User: The target is the MGS-like domain of the carbamoyl phosphate synthase large chain from Beutenbergia cavernae.

Target sequence: GGLPTSGRVFVSVADRDKRSIVFPVARLVELGFEILATTGTADVLRRYGIDSRVVRKASDGRGPDGELTVVDLITAGEIDMVVNTPNGQGARADGYDIRTATTAADKPIVTTTQQFAAAVLGIEAIRRGPFAVASLQEHDAARAAR

Starting minibinder: MEEIIQNLKTFGITIIYLAAAGMEEKAEETAEYLINQLRENPEPIMGSPGAKEYSEAMKKLAKLIREKFEEILEAKSPEEAVKILKELLEEALQ

Predicted complex (target, then binder):
Amino acid sequence: GGLPTSGRVFVSVADRDKRSIVFPVARLVELGFEILATTGTADVLRRYGIDSRVVRKASDGRGPDGELTVVDLITAGEIDMVVNTPNGQGARADGYDIRTATTAADKPIVTTTQQFAAAVLGIEAIRRGPFAVASLQEHDAARAAR
Amino acid sequence: MEEIIQNLKTFGITIIYLAAAGMEEKAEETAEYLINQLRENPEPIMGSPGAKEYSEAMKKLAKLIREKFEEILEAKSPEEAVKILKELLEEALQ
Repeated sequence: GGLPTSGRVFVSVADRDKRSIVFPVARLVELGFEILATTGTADVLRRYGIDSRVVRKASDGRGPDGELTVVDLITAGEIDMVVNTPNGQGARADGYDIRTATTAADKPIVTTTQQFAAAVLGIEAIRRGPFAVASLQEHDAARAAR
Repeated sequence: MEEIIQNLKTFGITIIYLAAAGMEEKAEETAEYLINQLRENPEPIMGSPGAKEYSEAMKKLAKLIREKFEEILEAKSPEEAVKILKELLEEALQ
């Protein structure tokens, strides 16, 4: 459906974008979202005082104790929004696997830092908004139920 | 191609949420950013079959979004905005 107003957001971005996502992620944390990230992104977030759950890339496979990959989590419906900025090559397997799984799960995909900032503003506005937040959620739920 | 449609859907929902919140200037900025991204989205490897057709379709889509911008902002629901964007994509691919 629509943009999530709560839940889990996975963030994995190119090196050039890692500093740019810090403020939007911080705003999501203030709204109560749980942040999941790949190791490199999580390391940057931690430097800015933001906790995140490190998750395995699809290319790493499931862990020795059965730890799930991010693709497994997306497929299971455990992730409500994906932020993944490609490094300029659309054919990278990890990025394709994540975006493909997210599309199949019909979850929001954010692919640039400016799109991410705008989406977070939209989420904040709806959470605070005097307008129709429940109506938008009900509308999205009815559509998703089809 | 499905990933492009899903990203366009996310953009549409974002624009409508911003407009519904009374942040029309931010909705317009977001739409302009999308338009510019579509115009300036060259394929990294231009020798691939369909790369030129894809690039031309994205430029056509950017033009169509600009022409239909008010209709997108006035959509009654995120679903209607997405429907408009999907129709424009289909037209751009023809």

Expert: All structures and binding effects described here are computed predictions, not laboratory measurements.

User: What does p.Leu18Asp do in the binder's first helix?

Expert: Predicted affinity falls sharply. In the parent, Leu18 rests against target Leu121 and Gly122; with aspartate, no reliable binding pose emerges. A charged carboxylate probably suits this nonpolar patch poorly.

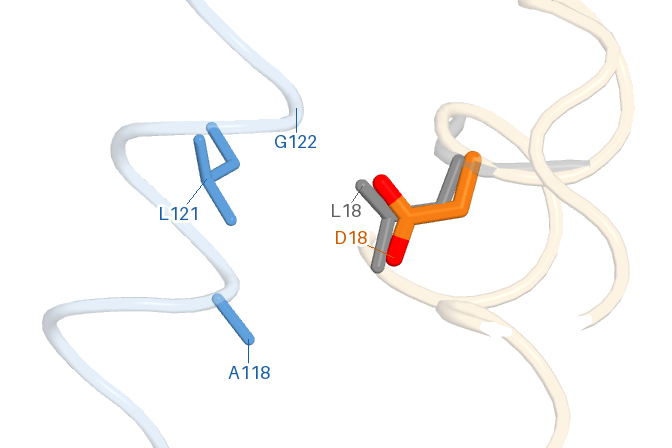
Binder p.Leu18Asp on the parent's pose, with the old side chain gray, the new orange, and target Ala118, Leu121 and Gly122 blue. In every panel, a dashed line is a polar contact in that particular model; a bond that most other predictions lack is treated as absent in the text.

User: And p.Tyr17Lys, next door?

Expert: It is predicted to destabilize the complex severely. Tyr17 hydrogen-bonds to the backbone of target Leu3 and touches Leu3, Ile126 and Leu136. The lysine design has no dependable placement, plausibly because it brings charge among hydrophobic residues.

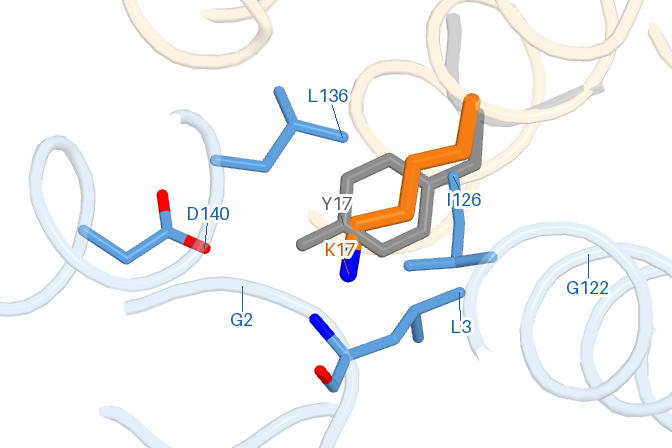
Binder p.Tyr17Lys on the parent's pose, with target Leu3, Ile126 and Leu136.

User: What about p.Glu2Asn with p.Leu18Ala?

Expert: That design ranks far lower, and its pose is uncertain. Binder Glu2 only grazes target Thr103, so losing leucine's cover over target Leu121 and Gly122 is the likelier cause, though neither substitution is isolated.

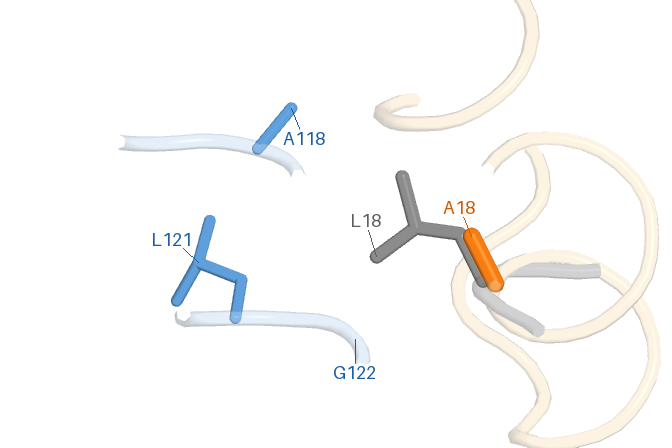
Binder p.Leu18Ala on the parent's pose, with target Ala118, Leu121 and Gly122.

User: How does p.Met23Phe fare, in the loop after the first helix?

Expert: It is expected to reduce affinity. Methionine brushes target Ala125, whereas phenylalanine leans on target Leu121 and the binder shifts. Accommodating the rigid ring may cost more than the contact repays, and the parent stays.

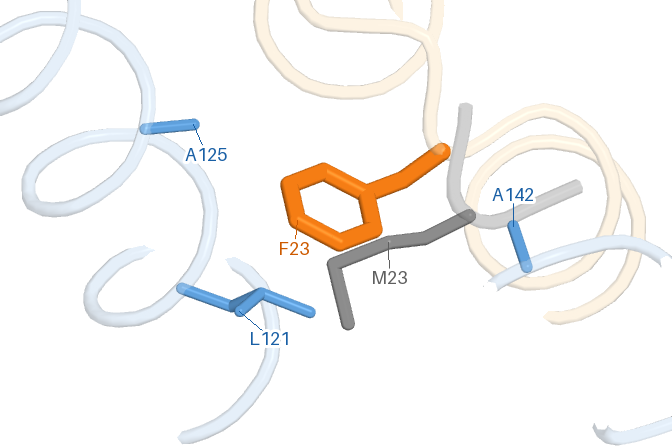
Binder p.Met23Phe with target Leu121, Ala125 and Ala142.

User: What if p.Ala21Gly accompanies p.Lys26Ala?

Expert: Predicted affinity rises greatly, making this the new parent. Late in the first helix, Gly21 keeps a faint contact with target Ala125 but loses alanine's with Phe131. In the second helix, Ala26 gives up lysine's contact with target Leu121. The binder moves, and its Tyr17 gains target Gly122. Smaller side chains may let it settle better, but this pair alone cannot apportion credit.

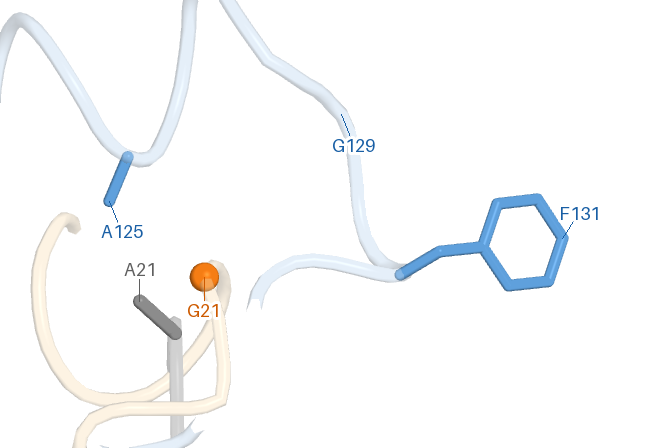
Binder p.Ala21Gly with target Ala125, Gly129 and Phe131.

User: On that parent, what do p.Thr10Asn and p.Tyr17His do?

Expert: Together they are expected to reduce affinity greatly. Binder Thr10 lies against target Ile109 and hydrogen-bonds to its backbone, while Tyr17 meets target Leu3, Gly122 and Ile126. The more polar replacements may serve these sites poorly, but no convincing pose shows which matters.

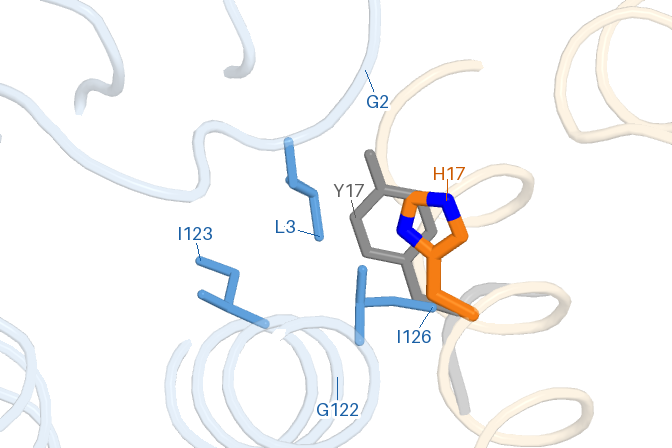
Binder p.Tyr17His on the parent's pose, with target Leu3, Gly122 and Ile126.

User: How about p.Thr14Phe plus p.Leu18Ile?

Expert: The design ranks much lower, with no clear binding mode. In the parent, Thr14 sits against target Ala118 and Ala119, and Leu18 against Leu121 and Gly122. Phenylalanine may crowd those alanines, or isoleucine's branching may spoil the fit.

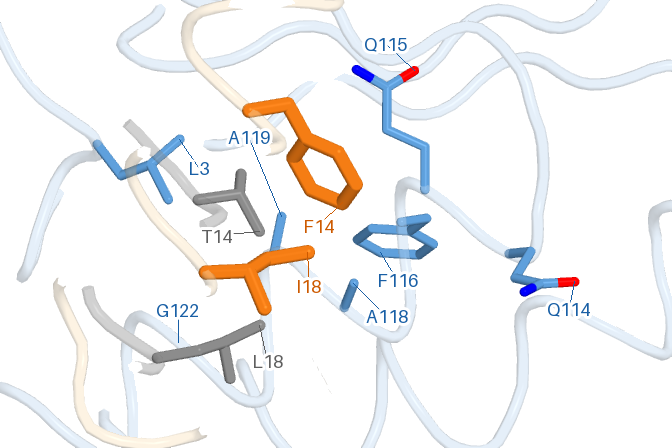
Binder p.Thr14Phe and p.Leu18Ile on the parent's pose, with target Gln115, Ala118, Ala119 and Gly122.

User: And p.Thr10Pro with p.Thr30Phe?

Expert: Predicted affinity falls steeply, and the binder cannot be placed reliably. Proline lacks threonine's hydroxyl for bonding to the target Ile109 backbone and tends to break helices. Phenylalanine may be too bulky where second-helix Thr30 meets target Ala118. Either could be responsible.

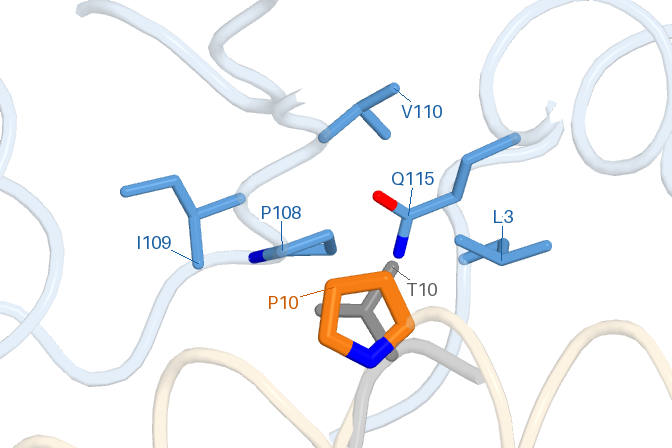
Binder p.Thr10Pro on the parent's pose, with target Pro108, Ile109 and Val110.

User: What comes of p.Thr14Ile and p.Leu18Ser?

Expert: They are predicted to destabilize the complex strongly, leaving the pose unresolved. Isoleucine adds bulk against target Ala118 and Ala119, while small, polar serine probably cannot replace leucine on target Leu121 and Gly122. Their effects cannot be separated.

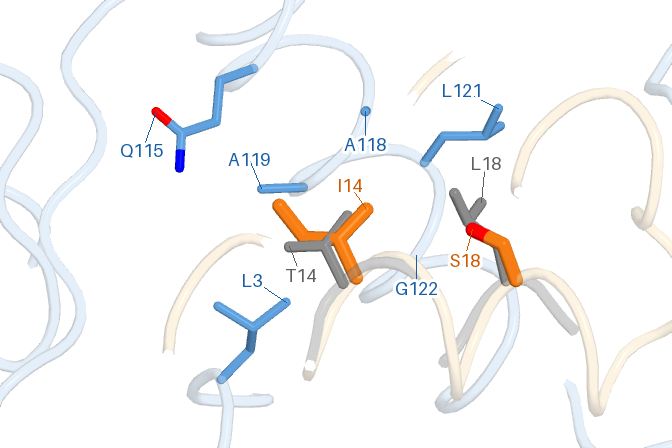
Binder p.Thr14Ile and p.Leu18Ser on the parent's pose, with target Ala118, Ala119, Leu121 and Gly122.

User: What about p.Thr10Phe with p.Tyr17His?

Expert: This ranks far lower too, without a trustworthy pose. Phenylalanine's ring cannot reproduce threonine's hydrogen bond to target Ile109, and histidine offers target Leu3 and Ile126 less nonpolar surface. Both His17 designs also alter binder Thr10, so histidine cannot be blamed alone.

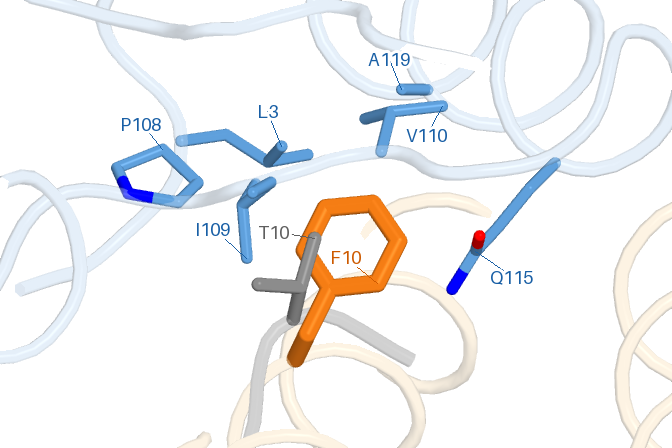
Binder p.Thr10Phe with target Pro108, Ile109 and Val110.

User: How do p.Ile16Tyr and p.Gly50Asp fare?

Expert: The pair is expected to enhance affinity and is carried forward. Neither first-helix position 16 nor loop position 50 touches the target consistently, before or after, and binder Tyr17 loses packing against target Leu3 and Gly122. The contacts do not explain the gain.

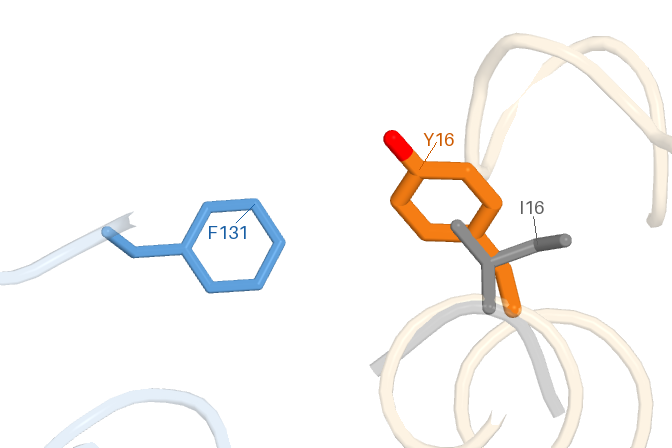
Binder p.Ile16Tyr with target Phe131.

User: What does p.Ala26Lys do, returning to the starting residue?

Expert: It is predicted to stabilize the complex, and this design becomes the parent. Alanine scarcely reaches target Leu121, whereas lysine lies against it, presumably using its hydrocarbon stem. Binder Pro44 gains a backbone hydrogen bond to target Thr111, Asn7 trades its bond to the target Ile109 backbone for packing, and Thr10 loses target Pro108. This suggests Gly21 drove the earlier paired gain, although the background has since changed.

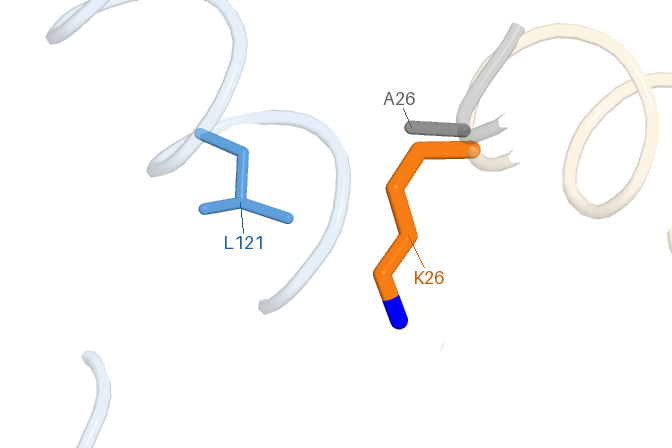
Binder p.Ala26Lys with target Leu121.

User: And p.Ala20Gln, in the first helix?

Expert: Predicted affinity is essentially unchanged, so the parent stays. Both residues merely skim target Phe131, suggesting an edge position with room to spare.

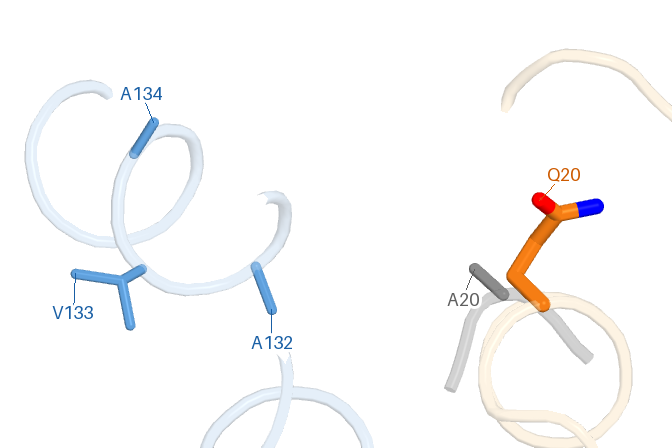
Binder p.Ala20Gln with target Ala132, Val133 and Ala134.

User: What happens with p.Glu2Pro and p.Tyr17Thr?

Expert: The design ranks about level and is not kept. Pro2 grazes target Thr103 as glutamate does. Thr17 retains target Gly122 and Ile126 and adds Leu3, so a ring appears dispensable here. Binder Thr10 and Pro78 gain target Pro108 and Gly1, respectively, and the Gly47 backbone bonds to target Arg99. Perhaps offsetting this, binder Asn7 and Tyr33 lose packing against target Ile109 and Thr112.

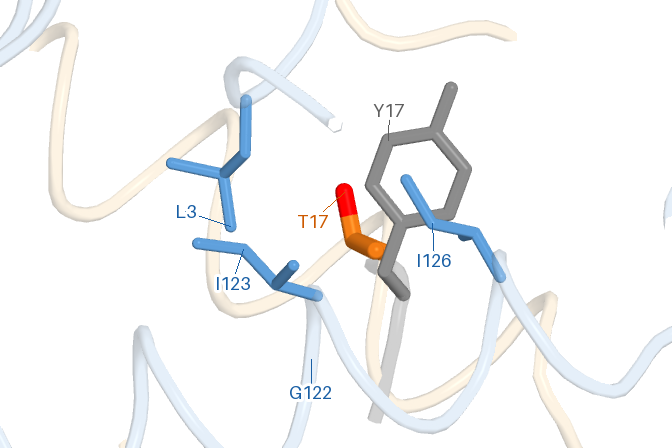
Binder p.Tyr17Thr with target Leu3, Gly122 and Ile126.

User: How about p.Glu2His with p.Phe11His?

Expert: Expected affinity holds about steady, and the parent remains. His2 still hardly reaches target Thr103. His11 keeps phenylalanine's contact with target Gln115 and adds a hydrogen bond, while binder Thr10 gains target Pro108. Losses may cancel this: binder Asn7 stops packing against target Ile109, and Tyr33 loses both its bond and its packing with target Thr112.

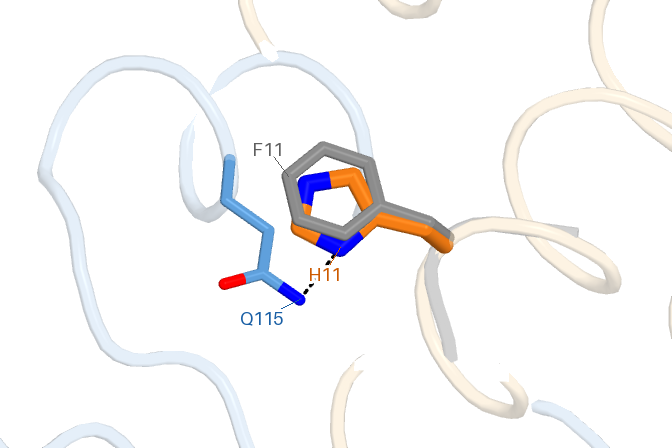
Binder p.Phe11His with target Gln115.

User: What does p.Tyr17Lys do on this parent?

Expert: Predicted affinity again falls sharply. Tyrosine's packing against target Gly122 and Ile126 gives way to an undefined pose. With threonine tolerated, lysine's charge seems a likelier problem than the missing ring.

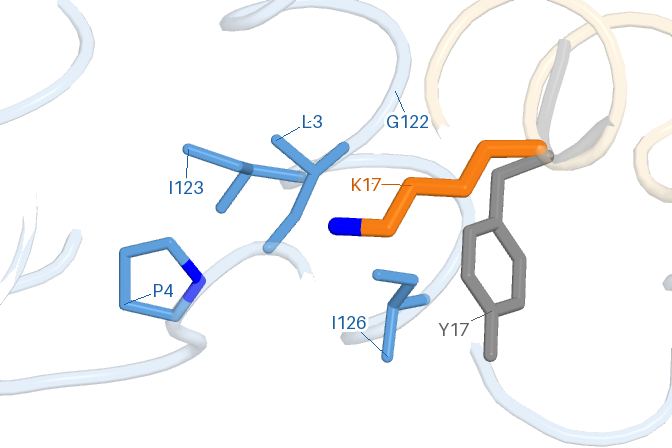
Binder p.Tyr17Lys on the parent's pose, with target Leu3, Gly122 and Ile126.

User: Which design ranks highest overall?

Expert: The one carrying p.Ile16Tyr, p.Ala21Gly and p.Gly50Asp, with Lys26 restored. It ranks far higher than the start, and its interface is confidently predicted.

Its sequence: MEEIIQNLKTFGITIYYLAAGGMEEKAEETAEYLINQLRENPEPIMGSPDAKEYSEAMKKLAKLIREKFEEILEAKSPEEAVKILKELLEEALQ

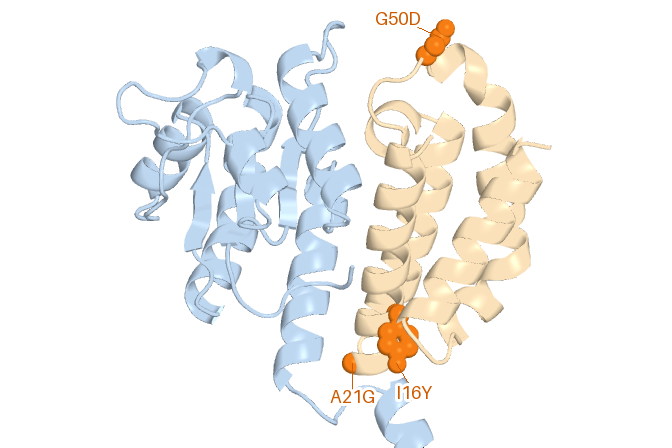
The whole complex, target pale blue and binder pale orange, with side chains differing from the start as orange spheres.

User: What does this target want from a binder?

Expert: The predictions favor a first helix with polar contacts at one end and nonpolar packing at the other. Binder Glu3 and Lys9 form salt bridges with target Arg99 and Asp106, Gln6 hydrogen-bonds to target Asp106 and Lys107, and Asn7 to target Thr111 and Gln115. From other helices, Tyr33 bonds to target Thr112 and Glu43 pairs with target Arg92. No substitution tests these positions.

Along the binder, the predictions favor leucine at 18 against target Leu121 and Gly122, an uncharged packing residue such as tyrosine or threonine at 17, lysine over alanine at 26, and probably glycine at 21. Compact threonines seem suited to 10, 14 and 30, though that evidence comes from paired substitutions. Tyr16 and Asp50 help as a pair, while 2, 11 and 20 tolerate some variation. The predictions argue against lysine at 17, aspartate at 18 and phenylalanine at 23, and less certainly against shrinking Leu18 or enlarging those threonines.